The target is a bacterial phosphoesterase, an enzyme of the class that cleaves phosphate ester bonds; the chain shown may be one domain of it. The binder is a 90-residue miniprotein. Every structure and every binding outcome described here comes from computation, and none has been measured in a laboratory.

Target sequence: MSYRIVVVSDSHGNLHALRRIVEHEYPFDMLIHCGDGVGDLFHAGIPLEAVVVRVPGNVDMGRVTDMEQVVFHDVGDRRIMVTHGDLFRLHQGYEDILREGRKSAADFIFFGHTHKKFLLPGKPLLFNPGPVSSGVYGLVTIDGEWRFEHRRLEEGQ

Starting binder sequence: MKKEEIEELRKEIISLKNEIVEILKADNFSPEDKREVASPVYNAIEAAASYPAMGVPFFSEDFLKKMDEEDLKAVIKALRKALELLKAKK

Modelled complex:
């Protein structure tokens, strides 16, 4: 019925938290990792049926600095842009990242880097899931409309 | 010759992955079973796709085009193992 996208960023080696997110939100159709710990995905137990999209963050950059740091992907009739955000001077505001999304007609921009959950409505809409390293992530549910949520892992409950 | 053979390896990967996905959708597997089945595949991808595959979806055409023949064969082997594990878990 609904399409479910788990959005994570800045996992920074916290594989335990990432595995808990994957298990808790199962089943889901897509997982997006916005950078800084993309290698954690190989060990997170993501089901093979899920579509996985990832981009490198600052700490993921090795010898592949000119690789796909900004990715566009179509989900239904909408276009998403995924990037870590470090290319776009986020401490000075969002104009650069919004300009990049508008150039490619993105409906939604998923990013990380700041370690701050964030949602700014608009065209494109900006969404930062917050850092997995602090136990926070995003869930996007598509059931006729796109709904964006920030979620947090709960202690021992 | 190598171009055509390599493309057949990519097609085999897509076919195996699609078969695994169809089985996963048709049957009720636990999260633990799904992780066990997925593990060899993700390990092979990690070993193969360290740099050029970043930024594109796993198993996309662009993802597979970044892999050489040796890496493609390793992923095929891992997918076949995953399929064996699934069939054993029915």
């Amino acid at each position: 019925m609904s399409y479910r996208i788990v959005v994570v960023s800045d996992s920074h080696g916290n594989l335990h938290a990432l595995r808990r997110i994957v298990e808790h939100e199962y089943p889901f159709d897509m997982l997006i990792h916005c950078g800084d710990g993309v290698g954690d995905l190989f060990h997170a137990g993501i089901p093979l049926e899920a579509v996985v999209v990832r981009v490198p963050g600052n700490v993921d950059m090795g010898r592949v600095t000119d690789m796909e740091q900004v990715v566009f992907h179509d989900v239904g009739d909408r276009r998403i842009m995924v990037t870590h955000g470090d290319l776009f001077r986020l401490h000075q505001g969002y104009e650069d990242i919004l300009r990049e999304g508008r150039k490619s007609a993105a409906d939604f921009i998923f990013f990380g880097h700041t370690h701050k959950k964030f949602l700014l409505p608009g065209k494109p809409l900006l969404f930062n899931p917050g850092p997995v390293s602090s136990g926070v992530y995003g869930l996007v549910t598509i059931d006729g409309e796109w709904r964006f949520e920030h979620r947090r892992l709960e202690e021992g409950q | 010759m190598k171009k055509e053979e390599i493309e057949e390896l990519r097609k085999e990967i897509i076919s195996l992955k699609n078969e695994i996905v169809e089985i996963l959708k048709a049957d009720n597997f636990s999260p633990e079973d799904k992780r066990e089945v997925a593990s060899p595949v993700y390990n092979a991808i990690e070993a193969a796709a360290s740099y050029p595959a970043m930024g594109v979806p796993f198993f996309s055409e662009d993802f597979l085009k970044k892999m050489d023949e040796e890496d493609l064969k390793a992923v095929i082997k891992a997918l076949r193992k995953a399929l064996e594990l699934l069939k054993a878990k029915k």

The target site combines a greasy surface with scattered charge. Target residues L41, F42 and H43 lie at a helix end, and a loop from A44 to A50 follows, with L48 exposed on it. Strand residues V51, V52, V53 and R54 come next, with V71 and H73 on neighboring strands. Acidic residues sit around the edge: E23, E49, D66 and E68.

The starting binder meets this surface mainly through its second helix and the loop after it. Binder A38, V41 and Y42 pack on target L48, binder E46 reaches F42 and H43, and binder F58 packs on F42, V52 and R54. This design is the first reference.

## Trial 1: A38→S, E46→D, M54→E, V56→I

The candidate carries two replacements in helix 2 and two in the following loop. It is predicted to bind much more weakly than the reference. Binder S38 still packs on target L48, as A38 does. E46 packs on F42 and H43 and hydrogen-bonds to H43; the shorter D46 keeps only the F42 packing. M54 packs on target V38 and P56, whereas E54 lies against E68. Negative charge beside negative charge is a likely cost, but four replacements arrive together and their effects cannot be separated. V56 and I56 both make only slight contact with V52. The reference stays the starting design.

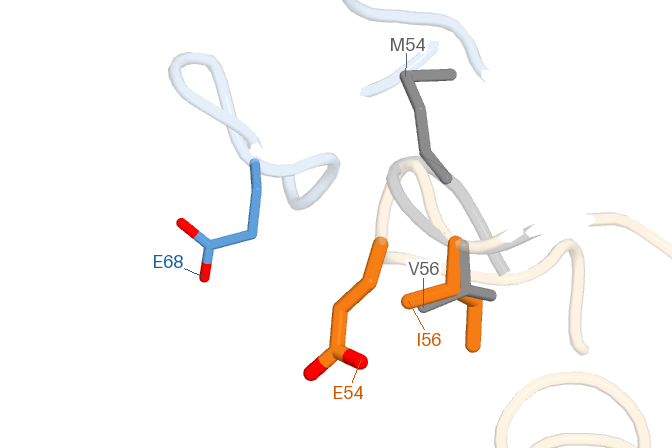
Binder replacements M54→E and V56→I near target E68, with old side chains gray, new ones orange, target residues blue, and the old binder laid onto the new pose. Each close-up shows one of several predicted models, with close polar atoms joined by dashes; the text follows the consensus of the predictions, so the two can differ.

## Trial 2: L24→Q, G55→L

One replacement is in helix 1, the other in the loop after helix 2. Together they are predicted to destabilize the complex strongly. Binder L24 packs on target E49, while Q24 scarcely reaches it. G55 pairs backbone to backbone with target R54; L55 instead packs on E68 and V71. The neighboring backbone bond between binder F58 and target V52 also disappears. The larger side chain at 55 may disturb the loop's backbone pairing, although L24→Q could share the blame. The reference is unchanged.

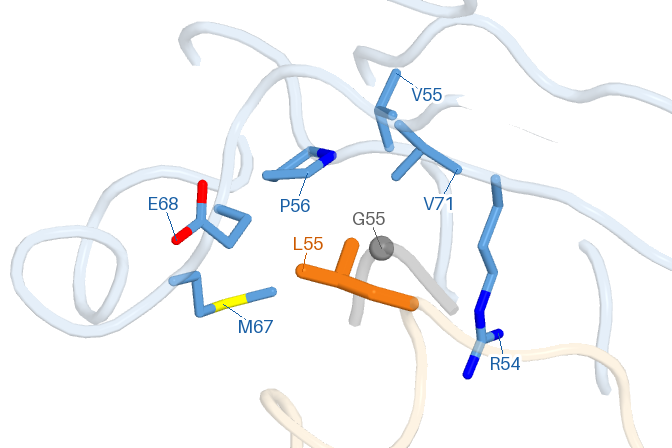
Binder replacement G55→L beside target residues R54, V55, P56, M67, E68 and V71.

## Trial 3: F63→L

This single replacement sits in helix 3. The candidate is predicted to bind more weakly than the reference. Neither F63 nor L63 has a lasting contact with the target. Elsewhere, binder F59 gains packing on target L48, while binder P57 loses packing on V53. These contacts do not explain the result. The reference keeps F63.

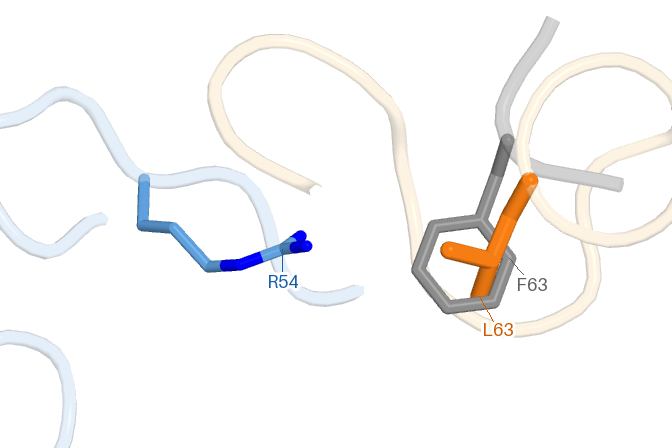
Binder replacement F63→L, shown with target R54.

## Trial 4: P52→R, F58→Y

The first replacement is at the end of helix 2, the second in the loop beyond it. The pair is predicted to bind much more weakly. Binder P52 has no steady target contact, and R52 packs on target M67. F58 packs on F42, V52 and R54; Y58 keeps the last two, along with the backbone pairing to V52, but loses F42. Adding a polar hydroxyl to a greasy contact may be unfavorable, though this pair cannot show which replacement matters. Binder Y42 also loses its hydrogen bond to the backbone of target I46. The reference stays put.

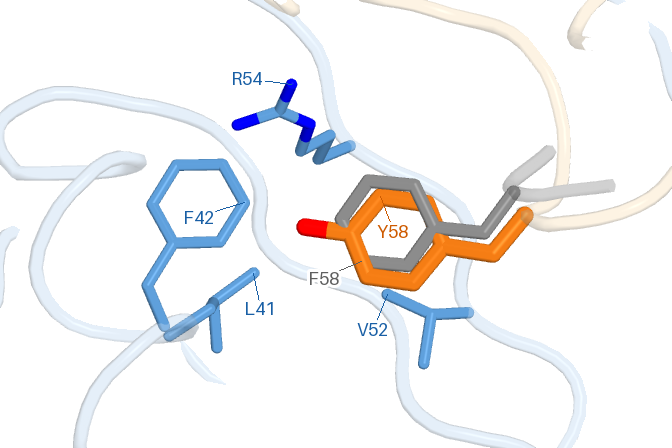
Binder replacement F58→Y near target residues L41, F42, V52 and R54.

## Trial 5: E46→K, F58→Y

Here Y58 returns, now with a helix 2 replacement that reverses a charge. The candidate is predicted to destabilize the complex strongly relative to the reference. Binder K46 still packs on target F42 and hydrogen-bonds to H43, but no longer packs on H43. Y58 again loses F42, although it gains a hydrogen bond to R54. The backbone pairing between binder G55 and target R54 is lost too. As before, the hydroxyl may suit this greasy spot poorly, but the two effects remain mixed. The reference carries on unaltered.

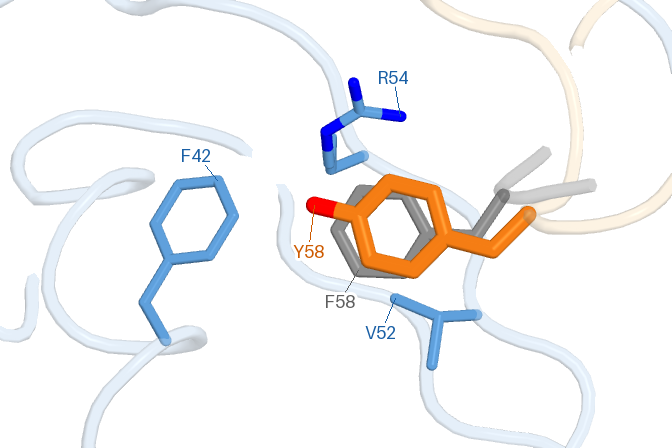
Binder replacement F58→Y near target residues F42, V52 and R54.

## Trial 6: G55→R

This candidate tests loop position 55 alone. It is predicted to bind much more weakly than the reference, despite an apparently attractive new contact: binder R55 packs on target E68 and forms a salt bridge with it. What goes missing is G55's backbone pairing with target R54, along with P57's packing on V53. A bulky side chain in place of glycine may cost more here than the salt bridge returns. The reference retains G55.

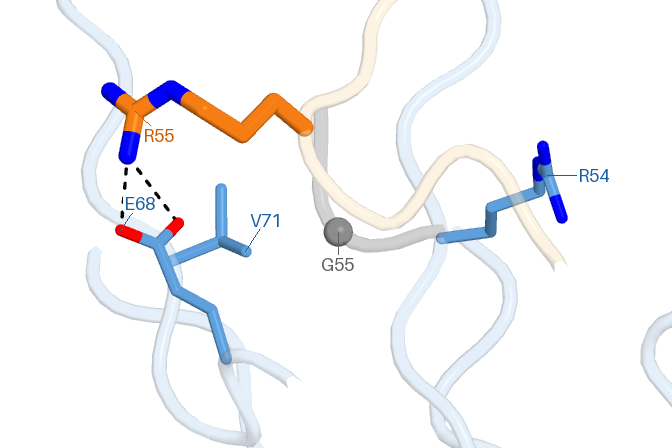
Binder replacement G55→R near target residues R54, E68 and V71.

## Trial 7: A38→R, Y51→S

Both replacements are in helix 2. The candidate is predicted to bind more tightly than the reference. Binder A38 packs only on target L48. R38 packs on I46, P47 and L48, and its side chain hydrogen-bonds to the backbone of G45. Y51 makes slight contact with R63 and V64, and S51 makes none that lasts. The binder also shifts in its predicted pose: I20 and V21 gain packing on L48, P31 gains E23, and K34 loses Y26. The long, polar arginine plausibly helps by reaching the loop, but Y51→S and the shift may contribute. This candidate becomes the reference.

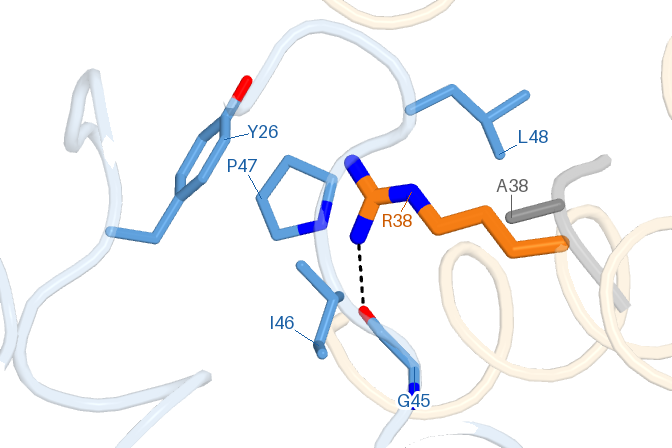
Binder replacement A38→R near target residues Y26, G45, I46, P47 and L48.

## Trial 8: E46→Y

Position 46, in helix 2, changes alone. The candidate is predicted to bind more weakly than the new reference. Binder E46 packs on target F42 and hydrogen-bonds to H43. Y46 keeps the packing but not the hydrogen bond. Losing that polar partner is a reasonable explanation, since the aromatic ring brings no new contact in exchange. The reference keeps E46.

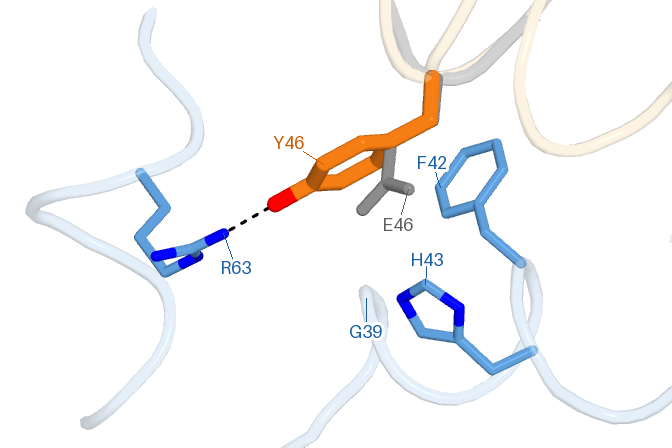
Binder replacement E46→Y near target residues G39, F42, H43 and R63.

## Trial 9: P52→R

The arginine from Trial 4 now appears without Y58, at the end of helix 2. The candidate is predicted to stabilize the complex relative to the reference. Direct contact is slight on both sides of the change: binder P52 grazes target R54, and R52 grazes D66. Next to it, binder S51 gains packing on F42 and a backbone hydrogen bond to R54, while M54 gains packing on P56. Positive charge near acidic D66 may help a little, though the contact is too slight to settle the matter. This candidate becomes the reference.

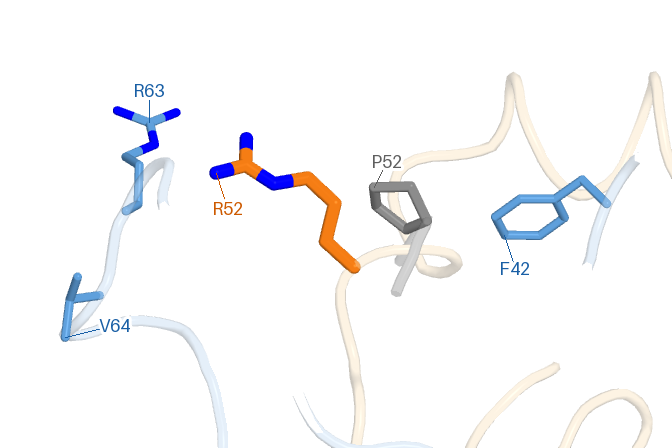
Binder replacement P52→R near target residues F42, R63 and V64.

## Trial 10: E46→M, A47→S

Two adjacent helix 2 positions change. The candidate is predicted to bind much more weakly than the reference. Binder M46 packs on target F42 and H43 but lacks E46's hydrogen bond to H43. Neither A47 nor S47 has a steady target contact. Binder S51 also loses its packing on F42. The missing polar contact may matter, but the pair does not isolate it. The reference is retained.

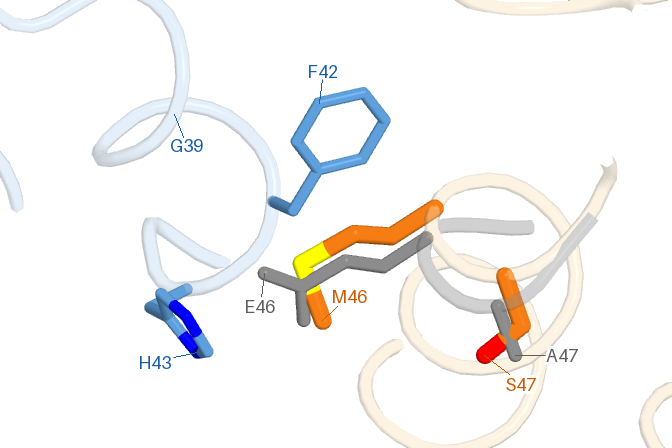
Binder replacements E46→M and A47→S near target residues G39, F42 and H43.

## Trial 11: V41→L, Y42→F, M54→K, F58→Y

Two helix 2 positions and two loop positions change at once. This candidate is predicted to destabilize the complex strongly. Binder L41 packs on target L48 just as V41 does. F42 of the binder packs on L41, F42 and V52 of the target, but loses Y42's packing on L48 and its hydrogen bond to the I46 backbone. K54 only grazes E68, where M54 packs on V38, R54, P56 and M67. Y58 gains a hydrogen bond to R54 but once more loses F42. Swapping greasy M54 for a charged residue is one plausible cost among several. The reference does not change.

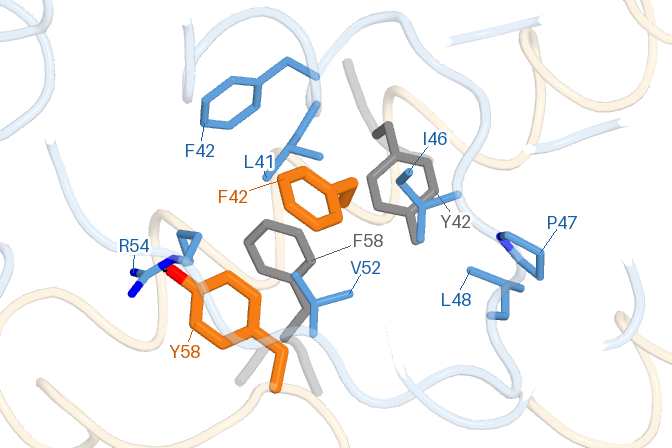
Binder replacements Y42→F and F58→Y near target residues L41, F42, I46, P47, L48, V52 and R54.

## Trial 12: P31→Q, R38→Y, E46→M, D62→E

Three replacements lie in helix 2 and one in helix 3. The candidate is predicted to bind much more weakly than the reference. Binder Q31 packs on target E23, as P31 does, and position 62 has no steady contact either way. Y38 packs on G45, I46, P47 and L48 but gives up R38's hydrogen bond to the G45 backbone. M46 packs on F42 and H43 without E46's hydrogen bond to H43. Lost polar contacts may contribute, but no single replacement can be blamed. The reference holds.

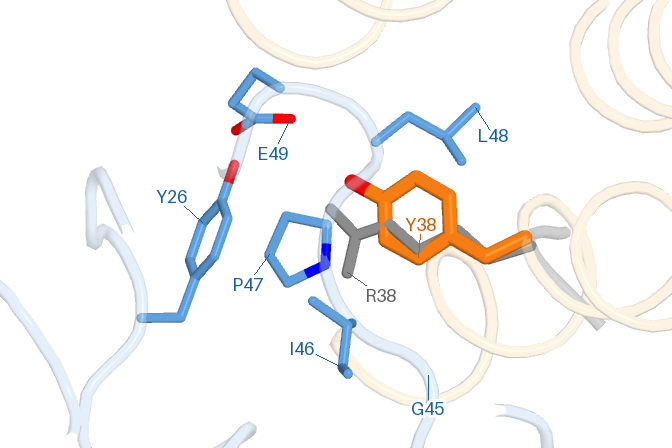
Binder replacement R38→Y near target residues Y26, G45, I46, P47, L48 and E49.

## Trial 13: R52→K, F59→Y

One replacement ends helix 2; the other is in the loop. Together they are predicted to bind much more weakly. Binder R52 grazes target D66, whereas K52 grazes R54, which is also positively charged. Y59 packs on L48 just as F59 does. Binder S51 loses both its packing on F42 and its backbone hydrogen bond to R54. A less favorable charge neighborhood at 52 may contribute, but the tyrosine cannot be ruled out. The reference keeps R52 and F59.

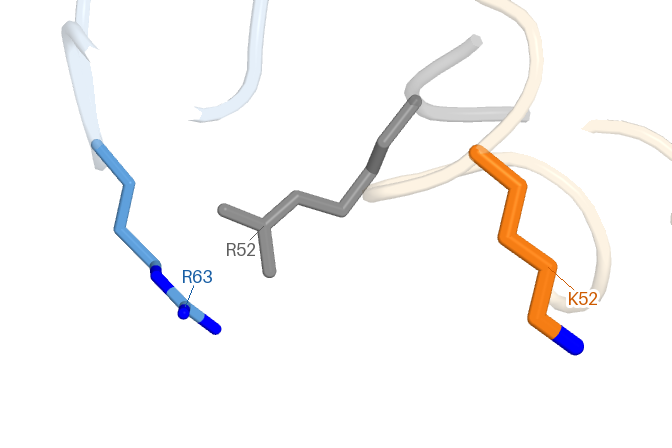
Binder replacement R52→K near target R63.

## Trial 14: S39→N, E46→M, A53→K, P57→A

Two replacements are in helix 2 and two in the loop. The candidate is predicted to bind more tightly than the reference. Binder S39 has no steady contact; N39 packs on target H43, and its side chain hydrogen-bonds to the G45 backbone. M46 loses the H43 hydrogen bond but packs on L41, F42, I46 and R54. K53 forms a salt bridge with D66, and A57 pairs backbone to backbone with V52. The pose shifts, and binder Y42 and I45 lose packing on F42. Opposite charges at K53 and D66 plausibly help, but the gain belongs to the group. This candidate becomes the reference.

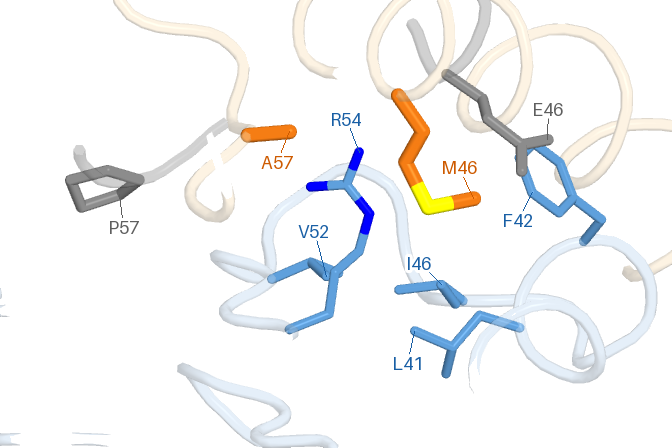
Binder replacements E46→M and P57→A near target residues L41, F42, I46, V52 and R54, with the old binder laid onto the new pose.

## Trial 15: F58→W

This loop position now changes alone. The candidate is predicted to bind more weakly than the reference. Binder F58 packs on target V51, and W58 packs on both V51 and H73, so the local contacts do not explain the loss. Farther away, binder V21 loses packing on E49, and R38 loses its hydrogen bond to the G45 backbone. The larger aromatic side chain may fit less well. The reference keeps F58.

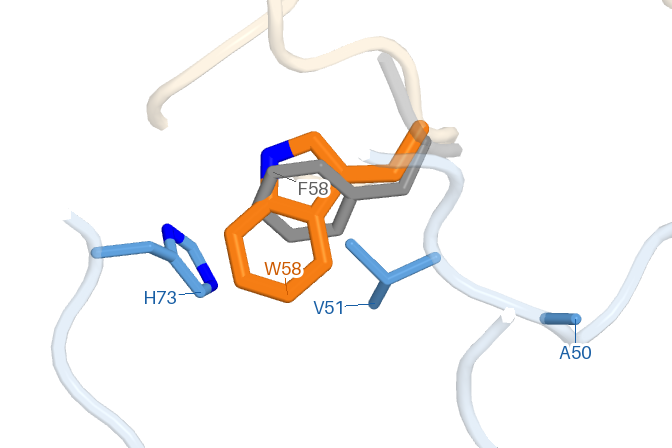
Binder replacement F58→W near target residues A50, V51 and H73.

## The overall best

The candidate from Trial 14 remains the best. It is predicted to bind far more tightly than the starting design, and its modelled interface is confident.

Final binder sequence: MKKEEIEELRKEIISLKNEIVEILKADNFSPEDKREVRNPVYNAIMAAASSRKMGVAFFSEDFLKKMDEEDLKAVIKALRKALELLKAKK

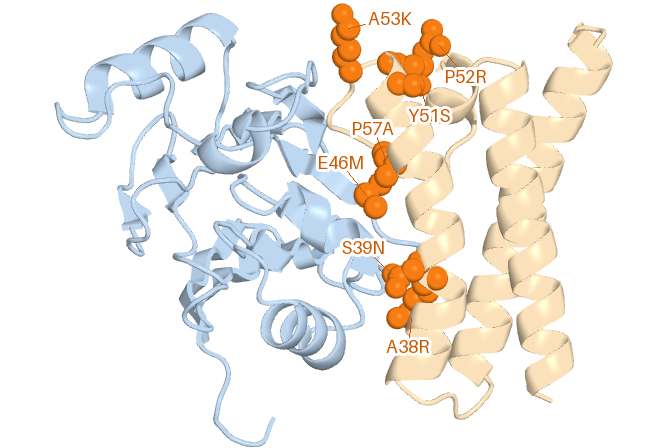
The whole final complex, with the target pale blue, the binder pale orange, and side chains that differ from the start shown as orange spheres.

## What this target wants from a binder

The predictions favor a greasy helical face against target L48, here supplied by binder I20, V21, V41 and Y42, with F59 adding to it from the loop. Beside it, position 38 favors a long side chain that can also hydrogen-bond to the G45 backbone. Arginine does this, though it arrives with Y51→S; serine and tyrosine appear only in weaker groups.

The loop after helix 2 should keep its backbone pairing with the target strand. Glycine at 55 is the clearest requirement: arginine alone is predicted to be much worse, even with a salt bridge. Position 58 favors phenylalanine. Tryptophan alone is weaker, and tyrosine fails in three different combinations. An uncharged methionine at 54 looks safer than glutamate or lysine, though both were tested only in groups.

Near D66, positive charge is favored. Arginine at 52 helps on its own, while lysine at 53 belongs to a successful group. Position 46 depends on its surroundings: tyrosine alone is weaker, and methionine appears in two losing groups and one winning one. Finally, F63 is worth keeping even though it does not touch the target, for reasons the contacts do not reveal.